Target, a NIPSNAP domain-containing protein from bacteria: MFYRKKTYQVKSEFVSTFNKHFNQNLLPTQIKHGSRLVGRWMTNDQDGLVEIFAIWEYDSYGSYVQIEEEVRGDRAHVKRVKDWYDRHGGRDYVISKQLVSVNDEEIYSTVER
Starting binder, an antibody Fv, heavy chain then light chain: VH: QVQLKESGPGLVAPSQSLSITCTVSGFSLTERSVNWVRQPPGKGLEWLGMIKRDGTTSYNSALKSRLSISKDNSKSQVFLKMNSLHTDDTARYYCARIFARSLDYWGQGTTLTVSS VL: DIQMTQSPASLSASVGETVTITCRASGNIKNALAWYQQKQGKSPQLLVYYATNLADGVPSRFSGSGSGTQYSLKINSLQPEDFGSYYCQHSSPSPSTFGGGTKLEIK

The predicted pose of the binder on its target:
């Protein structure tokens, strides 16, 4: 098993918009290409920031790489994401002004099976 | 419009106590935490402490025994109390609102002079 | 407690020059670092939050960088209005501390 944890620090006013984007645009394409979402959670508002994180599960690192290649090659997905950014001020604006911090890291299960 | 305004006694004798009030508008003290910062004349900024939305506090370690921060959410007021004043407590005192682990709005500050 | 070492303490530069101010933390502050500008007789103003994010209305000639224990503020193509004092601040872990400040003066 290969696990990823993706963590965002998001401006409080953008949380609803970002969660809608995830559920409508990002998650369906990930599932289509074989990613498994363990869960996605957010914290309470912490002085204007909300932490949002997700844990993803893959059969192996090789499966993860293959799935990410298929997602990047999904033209309808790529266009939908670009159009979403364009509606929200453009990719550079969203990345620099709304998604204050982004982190993606490998994590390891501590539960024995 | 977010605003913060400090109000204090101006002049206090050594060994006495200081009480400064920060009155806020344009946001709720149940939504944002507030910091206290001071600046002695011609010197840098010194963090004094903060009060979180839930009322918990933290303080500058060197001043902790003399500081107390409290608030009244319904009056939109934050209070700084400092005991056993010294002449080197002479400074401009600011309150400031927290945003994203930083201070996005500051009051104009109020000057405290500690002099015999 | 985390200590912030800000350098230089003072800096002379001409309009149009590029300058860099640094802050070093005594421990990892995980990008919980802000930069402030203070003009003579005024309250401080936020420039950069969370190490790299420009506050609203701050010109793009300002940029923040760094991670872990090392952080920098860069000002490209200095303008007359950029002269004044600059402070870094870490906000996590508690208690928070400011750097000693940098006075940026016209050469």
């Amino acid at each position: 098993m290969f696990y990823r944890k993706k963590t965002y620090q998001v401006k409080s006013e953008f949380v609803s918009t970002f969660n809608k984007h995830f559920n409508q645009n990002l998650l369906p394409t990930q599932i289509k290409h074989g990613s498994r979402l363990v869960g996605r959670w957010m914290t309470n508002d912490q002085d204007g920031l909300v932490e949002i994180f997700a844990i993803w599960e893959y059969d192996s690192y090789g499966s993860y790489v293959q799935i990410e290649e298929e997602v990047r090659g999904d033209r309808a997905h790529v266009k939908r994401v670009k159009d979403w950014y364009d509606r929200h001020g453009g990719r550079d604006y969203v990345i620099s002004k709304q998604l204050v911090s982004v982190n993606d890291e490998e994590i390891y299960s501590t539960v024995e099976r | 419009q977010v605003q913060l305004k400090e109000s204090g006694p101006g002049l206090v004798a050594p060994s006495q106590s200081l009480s400064i009030t920060c009155t806020v508008s344009g946001f709720s003290l149940t939504e944002r935490s507030v910091n206290w910062v001071r600046q002695p004349p011609g010197k840098g900024l010194e963090w004094l402490g903060m009060i979180k939305r839930d009322g918990t506090t933290s303080y500058n370690s060197a001043l902790k025994s003399r500081l107390s921060i409290s608030k009244d959410n319904s009056k939109s007021q934050v209070f700084l109390k400092m005991n056993s004043l010294h002449t080197d407590d002479t400074a401009r005192y600011y309150c400031a609102r927290i945003f994203a682990r930083s201070l996005d709005y500051w009051g104009q500050g109020t000057t405290l002079t500690v002099s015999s | 407690d985390i200590q912030m070492t800000q350098s230089p303490a003072s800096l002379s530069a001409s309009v149009g020059e590029t300058v860099t101010i640094t802050c070093r933390a005594s421990g990892n502050i995980k990008n919980a670092l802000a930069w402030y500008q203070q003009k003579q007789g005024k309250s401080p103003q936020l420039l950069v939050y969370y190490a790299t994010n420009l506050a609203d209305g701050v010109p793009s000639r300002f940029s923040g960088s760094g991670s872990g224990t090392q952080y920098s503020l860069k000002i490209n193509s200095l303008q007359p209005e950029d002269f004044g004092s600059y402070y870094c601040q870490h906000s996590s872990p508690s208690p928070s501390t400011f750097g000693g400040g940098t006075k940026l003066e016209i050469k």

Residues marked H: or L: belong to the binder's heavy or light chain; those without a prefix belong to the target. Antibody numbering here simply counts along each chain, so it won't match Kabat or similar schemes. Everything below, structures and outcomes alike, is computed by a structure prediction model, and no experiment has checked it.

The site has two halves. One is a polar loop, Gln46, Asp47 and Gly48, which faces the heavy chain. The other is a patch of strand built from Gln9, Lys11, Leu49, Val100 and Ser101, with Lys97 at its edge, and it mostly meets the light chain. In the starting model, H:Arg32 and H:Ser33 (CDR-H1) and H:Ile98 (CDR-H3) sit on Asp47, H:Ala100 (CDR-H3) rests on Leu49, and L:Tyr50 (CDR-L2) covers Leu49, Val100 and Ser101.

The first variant is H:Arg53Asp + H:Ala100Leu + L:Tyr50Trp. H:Arg53, in CDR-H2, hydrogen-bonds to the backbone of Asp45. H:Ala100 touches Leu49 and shares a backbone-to-backbone hydrogen bond with Asp47, while L:Tyr50 has the strand contacts just described. After H:Arg53Asp + H:Ala100Leu + L:Tyr50Trp, the affinity for the target is predicted to be higher, so this becomes the current lead. H:Leu100 now reaches Lys11 and Gly48 as well as Leu49 and keeps the backbone bond, and L:Trp50 adds Gln9 to its contacts. H:Asp53 has only a marginal contact with Gln46. The likely reason is more nonpolar surface buried against the strand, though the three mutations can't be separated.

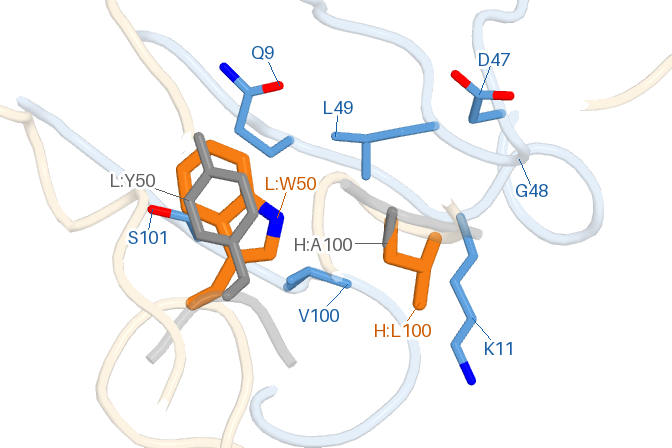
Close-up of L:Tyr50Trp and H:Ala100Leu, with old side chains in gray, new ones in orange and target residues, including Lys11, Leu49 and Val100, in blue. These views use one predicted model apiece and draw its polar contacts as dashes; some don't hold up in repeat predictions, and the text doesn't count them.

Now H:Ile98Val + L:Pro93Lys. H:Ile98 lies against Asp47 from CDR-H3; L:Pro93, in CDR-L3, has no steady contact with the target. The predicted affinity of the binder following H:Ile98Val + L:Pro93Lys, with the current lead as reference, increases, and the pair is carried forward. H:Val98 still sits on Asp47, L:Lys93 still touches nothing steadily, and H:Phe99 gives up its contact with Asp47. The contacts don't explain the gain.

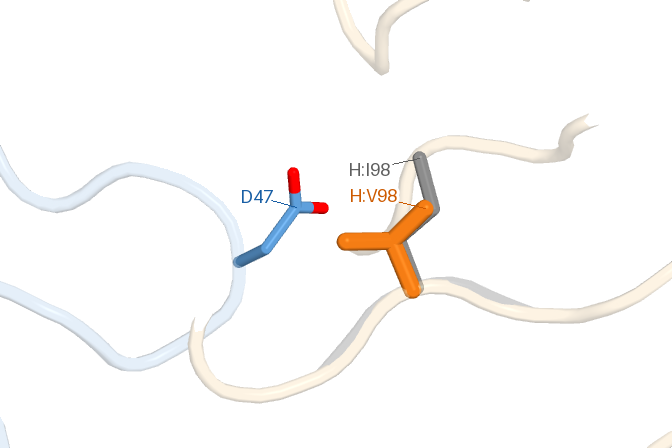
Close-up of H:Ile98Val beside target Asp47.

H:Leu100Val + L:Asn53Phe tests both chains. H:Leu100 covers Lys11, Gly48 and Leu49, and the side chain of L:Asn53 (CDR-L2) hydrogen-bonds to the backbone of Val100. In silico, this variant's affinity declines steeply relative to the current lead, which stays as it was. H:Val100 keeps only the backbone bond to Asp47. L:Phe53 packs against Ser96, Lys97 and Val100, but its predecessor's hydrogen bond is gone, as is a salt bridge from L:Lys30 to Glu105. My inference is that the shorter valine leaves the strand uncovered, with the loss of the asparagine possibly adding to the damage.

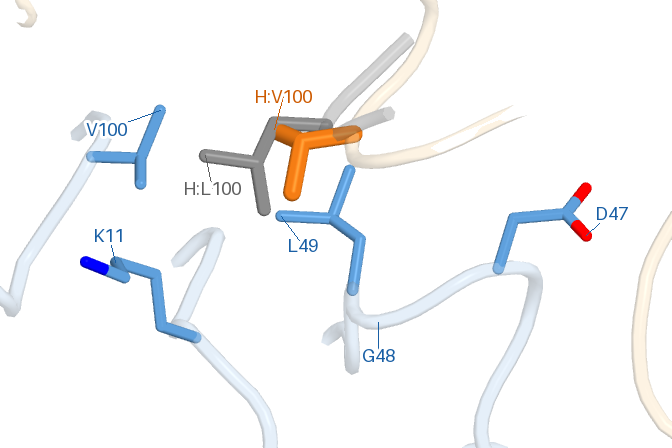
Close-up of H:Leu100Val near target Lys11, Asp47, Gly48, Leu49 and Val100.

Take H:Phe99Tyr + L:Thr52Lys. H:Phe99, in CDR-H3, rests on Gly48, and L:Thr52, in CDR-L2, makes no steady contact. If we introduce H:Phe99Tyr + L:Thr52Lys, what the model expects is tighter binding, and this is the new lead. H:Tyr99 stays on Gly48 and L:Lys52 remains free of steady contacts. The listed contacts therefore don't account for the improvement; all they show is that an aromatic ring is kept over the glycine.

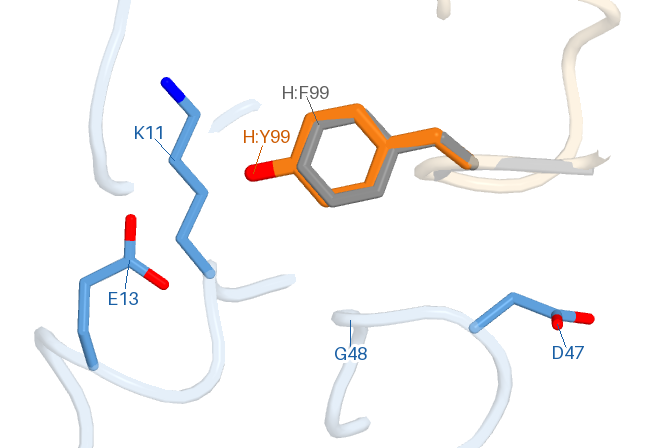
Close-up of H:Phe99Tyr near target Lys11, Glu13, Asp47 and Gly48.

In H:Ser33Lys + H:Arg101Gln, the old H:Ser33 hydrogen-bonds through its side chain to both Gln46 and Asp47, and through its backbone to Asp47. H:Arg101 (CDR-H3) lies on Leu49. After these two mutations, the affinity for the target is predicted to be far lower, and the lead is unchanged. H:Lys33 does form a salt bridge with Asp47, but H:Arg32 loses its own contact there, and H:Gln101 leaves Leu49 for a marginal touch on Asp47. The new charge pair apparently doesn't repay what is lost around it.

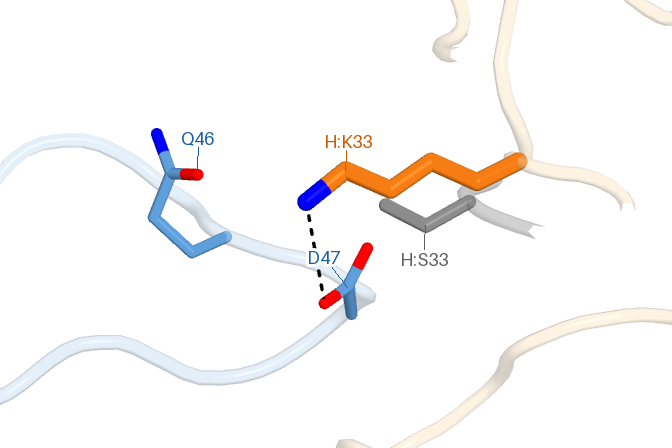
Close-up of H:Ser33Lys with target Gln46 and Asp47.

With H:Lys52His + H:Val98Phe, H:Lys52 (CDR-H2) makes only slight contact with Gln46, while H:Val98 packs on Asp47. Predicted affinity following H:Lys52His + H:Val98Phe, measured against the current lead, decreases sharply; the lead stands. H:Phe98 is still on Asp47 and H:His52 grazes the same residue. Nearby, H:Ser33 loses its bond to Gln46 and H:Arg101 its contact with Leu49. Phenylalanine's bulk may be disturbing its neighbors, though the histidine could share the blame.

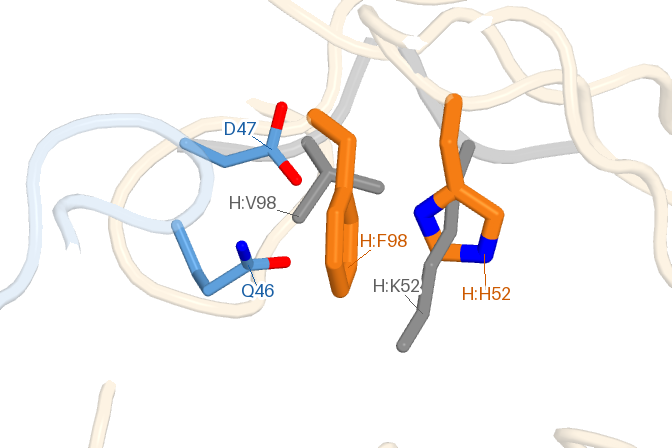
Close-up of H:Val98Phe and H:Lys52His with target Gln46 and Asp47.

H:Val98Ile + L:Leu54Lys puts isoleucine back at H:98. H:Val98 contacts Asp47, and L:Leu54 (CDR-L2) uses its backbone to hydrogen-bond to Lys97. In silico, the variant's affinity is roughly on par with the current lead, which is kept. H:Ile98 still packs on Asp47 and L:Lys54 still makes the backbone bond. That fits the picture: valine and isoleucine are close in size and character, and a backbone bond needn't depend on the side chain.

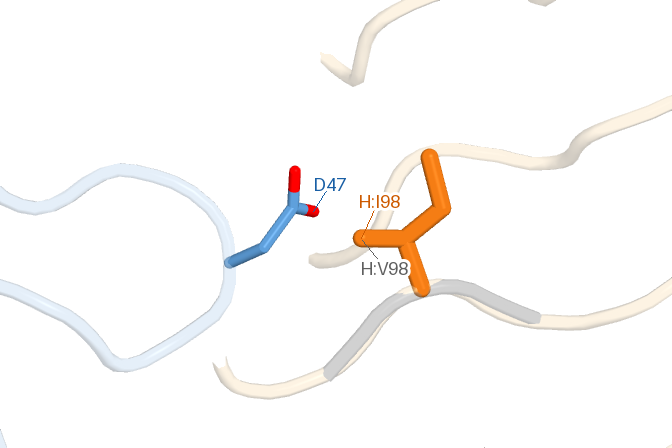
Close-up of H:Val98Ile beside target Asp47.

Consider H:Leu100Phe + L:Lys30Arg + L:Trp50Ser. H:Leu100 packs on Lys11 and Leu49, L:Lys30 (CDR-L1) sits at the fringe near Ser101 and Glu105, and L:Trp50 spans Gln9, Leu49, Val100 and Ser101. If we introduce all three, what the model expects is much looser binding, so the lead holds. H:Phe100 spreads over Gln9, Val10, Lys11, Gly48, Leu49 and Val100, yet L:Ser50 hardly reaches Val100 and L:Arg30 has no steady contact. A small polar serine probably can't replace the indole's broad cover, even with a larger neighbor leaning in.

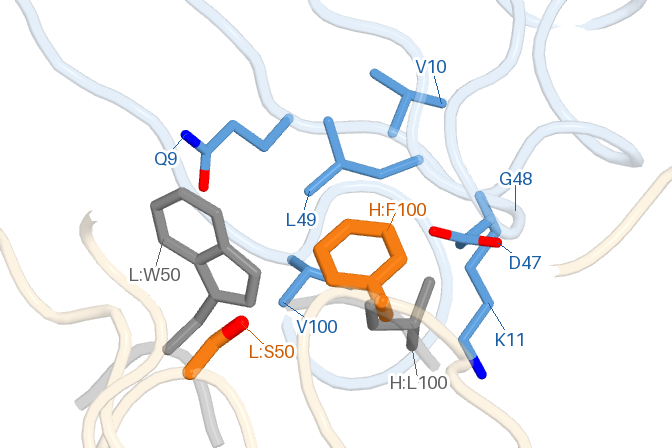
Close-up of H:Leu100Phe and L:Trp50Ser near target residues including Gln9, Lys11, Leu49 and Val100.

L:Leu54Pro + L:Asp56Glu stays within CDR-L2. L:Leu54 holds Lys97 through its backbone, and L:Asp56 forms a salt bridge with the same lysine. After L:Leu54Pro + L:Asp56Glu, the affinity for the target is predicted to be about the same, and the lead is retained. L:Pro54 preserves the backbone bond, whereas L:Glu56 has no steady contact despite carrying the same charge. The salt bridge to Lys97 seems to contribute little to the prediction.

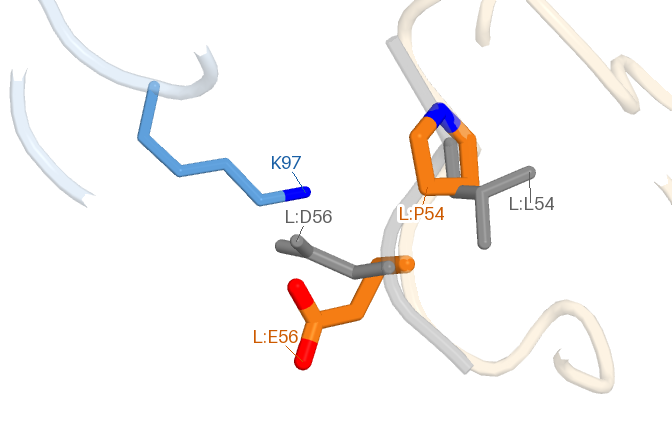
Close-up of L:Leu54Pro and L:Asp56Glu beside target Lys97.

H:Ser33Tyr + H:Tyr99Asn changes two loop-facing positions. H:Ser33 bonds to Gln46 and Asp47 as before, and H:Tyr99 lies on Gly48. The predicted affinity following this pair, with the current lead as reference, decreases by a large margin, and neither mutation is adopted. H:Tyr33 keeps a bond to Gln46 and packs on Asp47, but H:Asn99 barely meets Asp47, and H:Arg32 and H:Val98 both come off it. New hydrogen bonds appear, including backbone ones from H:Leu100 and H:Arg101 to Asp47, without rescuing the score. The bulky tyrosine may be displacing its neighbors.

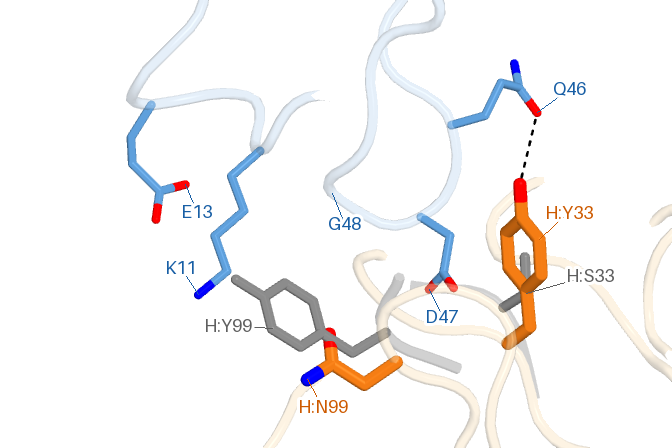
Close-up of H:Ser33Tyr and H:Tyr99Asn near target Lys11, Glu13, Gln46, Asp47 and Gly48.

For H:Ser33Gly + H:Val98Leu + L:Tyr49Asp, the old residues are the H:Ser33 hydrogen-bonding hub, H:Val98 on Asp47, and L:Tyr49, a framework residue packed on Val100. In silico, the affinity falls far below that of the current lead, which remains. H:Gly33 hardly touches Asp47, H:Leu98 still packs there, and L:Asp49 loses Val100. Glycine has no side chain to bond with, and a charged aspartate is a poor match for a valine; either could matter.

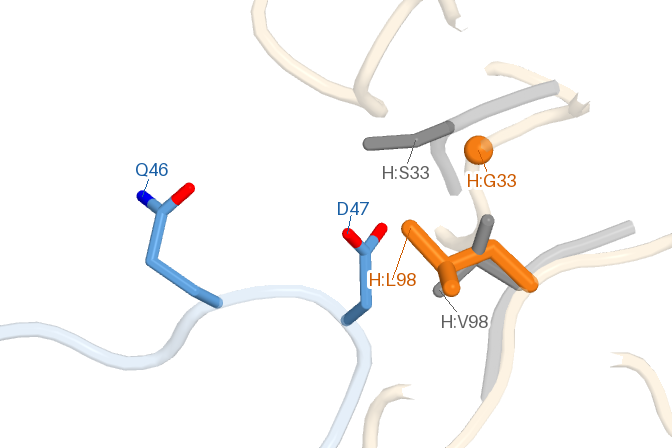
Close-up of H:Ser33Gly and H:Val98Leu with target Gln46 and Asp47.

H:Ser33Ile + H:Val98Ile again replaces the serine that bonds to Gln46 and Asp47, together with the valine on Asp47. If we introduce H:Ser33Ile + H:Val98Ile, the model expects much looser binding, and the lead doesn't move. H:Ile33 has no steady contact, H:Ile98 keeps its place, and H:Arg32 and H:Arg101 lose theirs. Since H:Val98Ile was roughly neutral in its earlier pairing, suspicion falls on H:Ile33, which can't hydrogen-bond through its side chain.

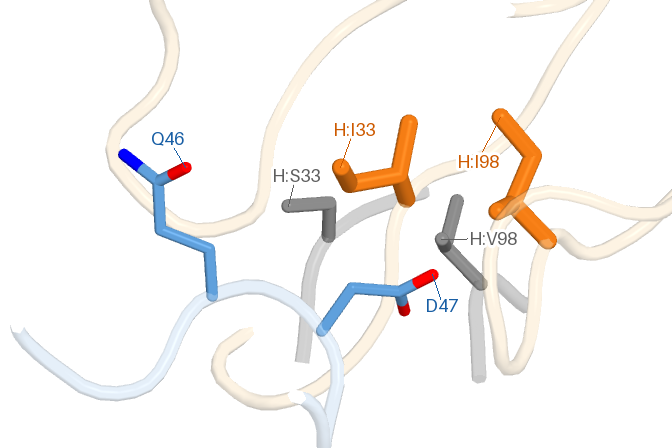
Close-up of H:Ser33Ile and H:Val98Ile with target Gln46 and Asp47.

In H:Asp53Leu + H:Val98Thr + H:Leu100Phe, H:Asp53 now hydrogen-bonds to Gln46 in the lead, H:Val98 sits on Asp47, and H:Leu100 covers Lys11 and Leu49. After these mutations, the affinity for the target is predicted to be far lower; the lead is kept. H:Leu53 only brushes Asp47, H:Thr98 stays on it, and H:Phe100 gains Gly48 and Val100. H:Ser33 also drops its bond to Gln46. Leucine can't replace the aspartate's polar contact, which may be part of the cost.

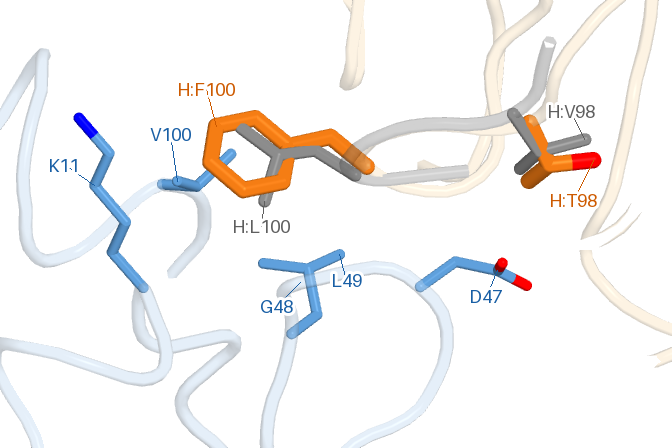
Close-up of H:Leu100Phe and H:Val98Thr near target Lys11, Asp47, Gly48, Leu49 and Val100.

H:Ser33Arg + L:Tyr49Lys swaps the bonding serine and the framework tyrosine on Val100 for basic residues. The predicted affinity following H:Ser33Arg + L:Tyr49Lys, against the current lead, decreases greatly, so the lead stays. H:Arg33 makes a salt bridge with Asp47 and L:Lys49 still packs on Val100. Meanwhile H:Arg32 leaves Asp47, H:Arg101 leaves Leu49, and L:Leu54 loses its backbone bond to Lys97. As with lysine, a salt bridge at H:33 doesn't seem to compensate.

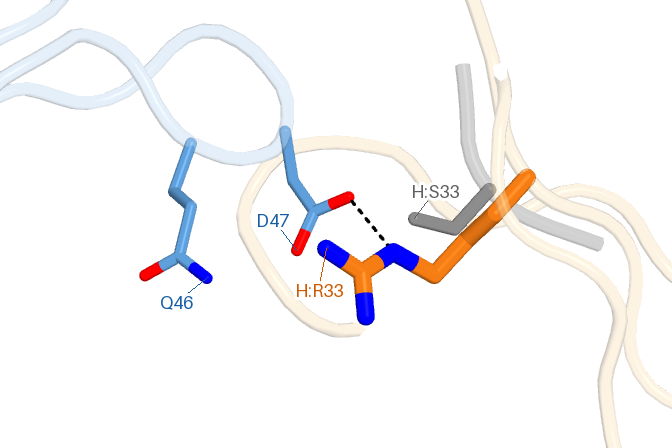
Close-up of H:Ser33Arg with target Gln46 and Asp47.

H:Ser33Tyr + L:Tyr49Gly touches the same two positions, with the same starting contacts. In silico, the variant's affinity declines relative to the current lead, plainly though not drastically, and the lead remains. H:Tyr33 packs on Asp47 without the serine's hydrogen bonds, and L:Gly49 makes no steady contact. H:Arg32, H:Val98 and H:Tyr99 also lose their loop contacts. Size at H:33 is again a plausible culprit, with the missing ring at L:49 a second one.

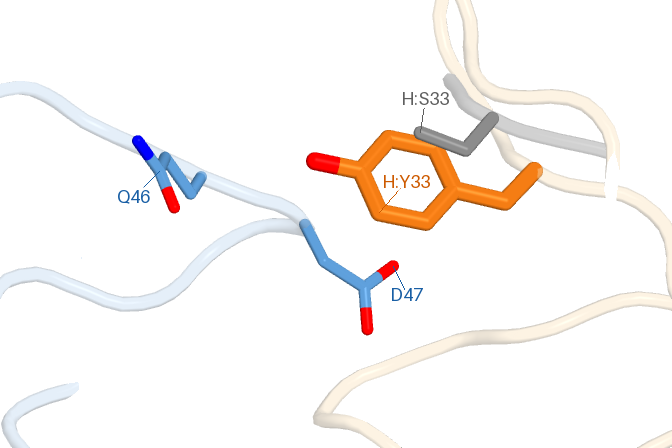
Close-up of H:Ser33Tyr with target Gln46 and Asp47.

H:Tyr99Arg + L:Trp50Tyr replaces the tyrosine on Gly48 and the tryptophan that spans Gln9, Leu49, Val100 and Ser101. If we introduce this pair, the model expects looser binding, and the lead is unchanged. H:Arg99 swaps Gly48 for a salt bridge with Glu13, while L:Tyr50 touches the same four residues as the tryptophan. The smaller ring may cover them less fully, or the loss of the aromatic at H:99 may matter more; the pair can't say.

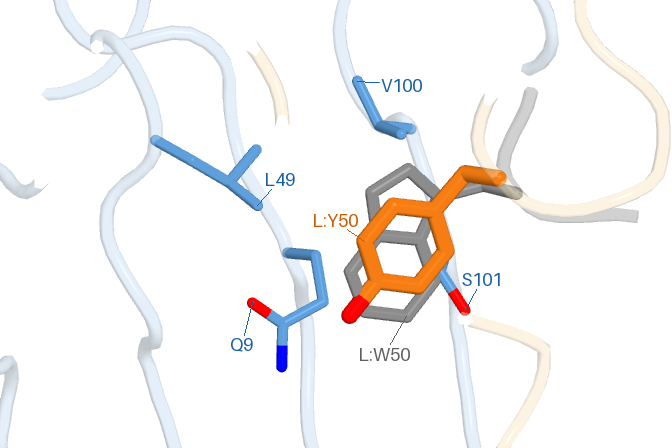
Close-up of L:Trp50Tyr near target Gln9, Leu49, Val100 and Ser101.

H:Ser33Gly + H:Lys52Leu + L:Lys30Arg alters the serine that bonds to Gln46 and Asp47, plus two residues with only fringe contacts: H:Lys52 near Gln46, and L:Lys30 near Ser101 and Glu105. After these three, the affinity for the target is predicted to be far lower, and the lead is not replaced. H:Gly33 keeps just the backbone bond to Asp47. H:Leu52 packs on Gln46, and L:Arg30 gains a salt bridge with Glu105 and a backbone bond to Asn103. H:Asp53 now lies close to Asp47, and two like charges so near each other may be part of the problem.

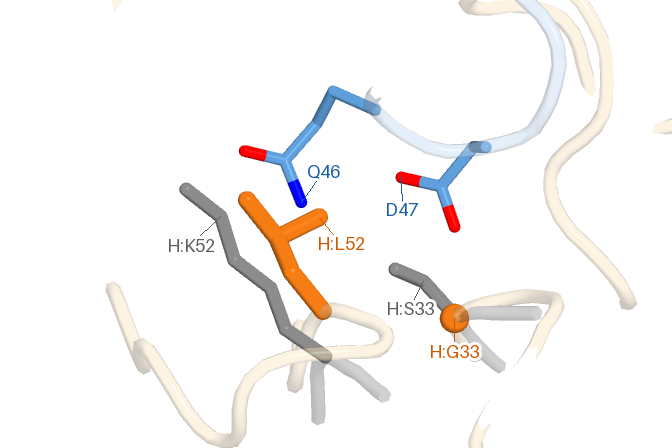
Close-up of H:Ser33Gly and H:Lys52Leu with target Gln46 and Asp47.

That leaves the lead set by H:Phe99Tyr + L:Thr52Lys as the best design overall, predicted to bind far better than the starting one. It carries H:Arg53Asp, H:Ile98Val, H:Phe99Tyr, H:Ala100Leu, L:Tyr50Trp, L:Thr52Lys and L:Pro93Lys.

Best design, heavy chain then light chain: VH: QVQLKESGPGLVAPSQSLSITCTVSGFSLTERSVNWVRQPPGKGLEWLGMIKDDGTTSYNSALKSRLSISKDNSKSQVFLKMNSLHTDDTARYYCARVYLRSLDYWGQGTTLTVSS VL: DIQMTQSPASLSASVGETVTITCRASGNIKNALAWYQQKQGKSPQLLVYWAKNLADGVPSRFSGSGSGTQYSLKINSLQPEDFGSYYCQHSSKSPSTFGGGTKLEIK

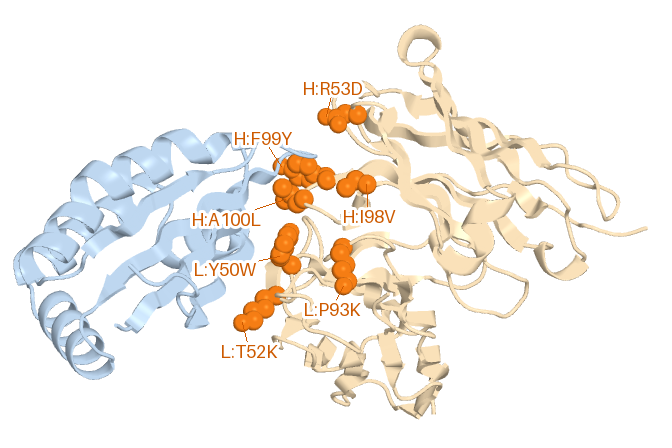
The whole final complex, with the target in pale blue, the binder in pale orange and the side chains that differ from the start as orange spheres.

So what does this target want from a binder? Against the Gln46–Gly48 loop, the predictions favor a small, hydrogen-bonding residue at H:33. Lysine, arginine, tyrosine, glycine and isoleucine all appear in losing variants, always with a partner mutation, so the case is consistent rather than airtight. Don't count on a salt bridge to Asp47 to make up for losing the serine. At H:98, valine and isoleucine look interchangeable; phenylalanine, leucine and threonine appear only in losing combinations. At H:99, keep an aromatic over Gly48, preferably tyrosine, since asparagine and arginine both came with losses. Aspartate at H:53 can reach Gln46, and its replacement by leucine came in a losing set.

Against the strand, leucine at H:100 is the favored size: valine gives up side-chain contacts, and phenylalanine gains them without any predicted benefit, though neither was tried alone. At L:50, a broad aromatic suits Gln9, Leu49, Val100 and Ser101, with tryptophan favored over tyrosine and serine a poor bet. Keeping tyrosine at L:49 on Val100 is sensible, but every change there came with one at H:33. The asparagine at L:53, bonded to the backbone of Val100, also looks worth keeping, on the evidence of one paired test.

Around Lys97 there's more freedom. L:54 accepts lysine or proline while its backbone bond persists, and losing the L:Asp56 salt bridge costs little in the prediction. The broader lesson is to avoid judging a mutation by the contacts it adds: several variants here gain salt bridges or packing and are still predicted to bind much less well.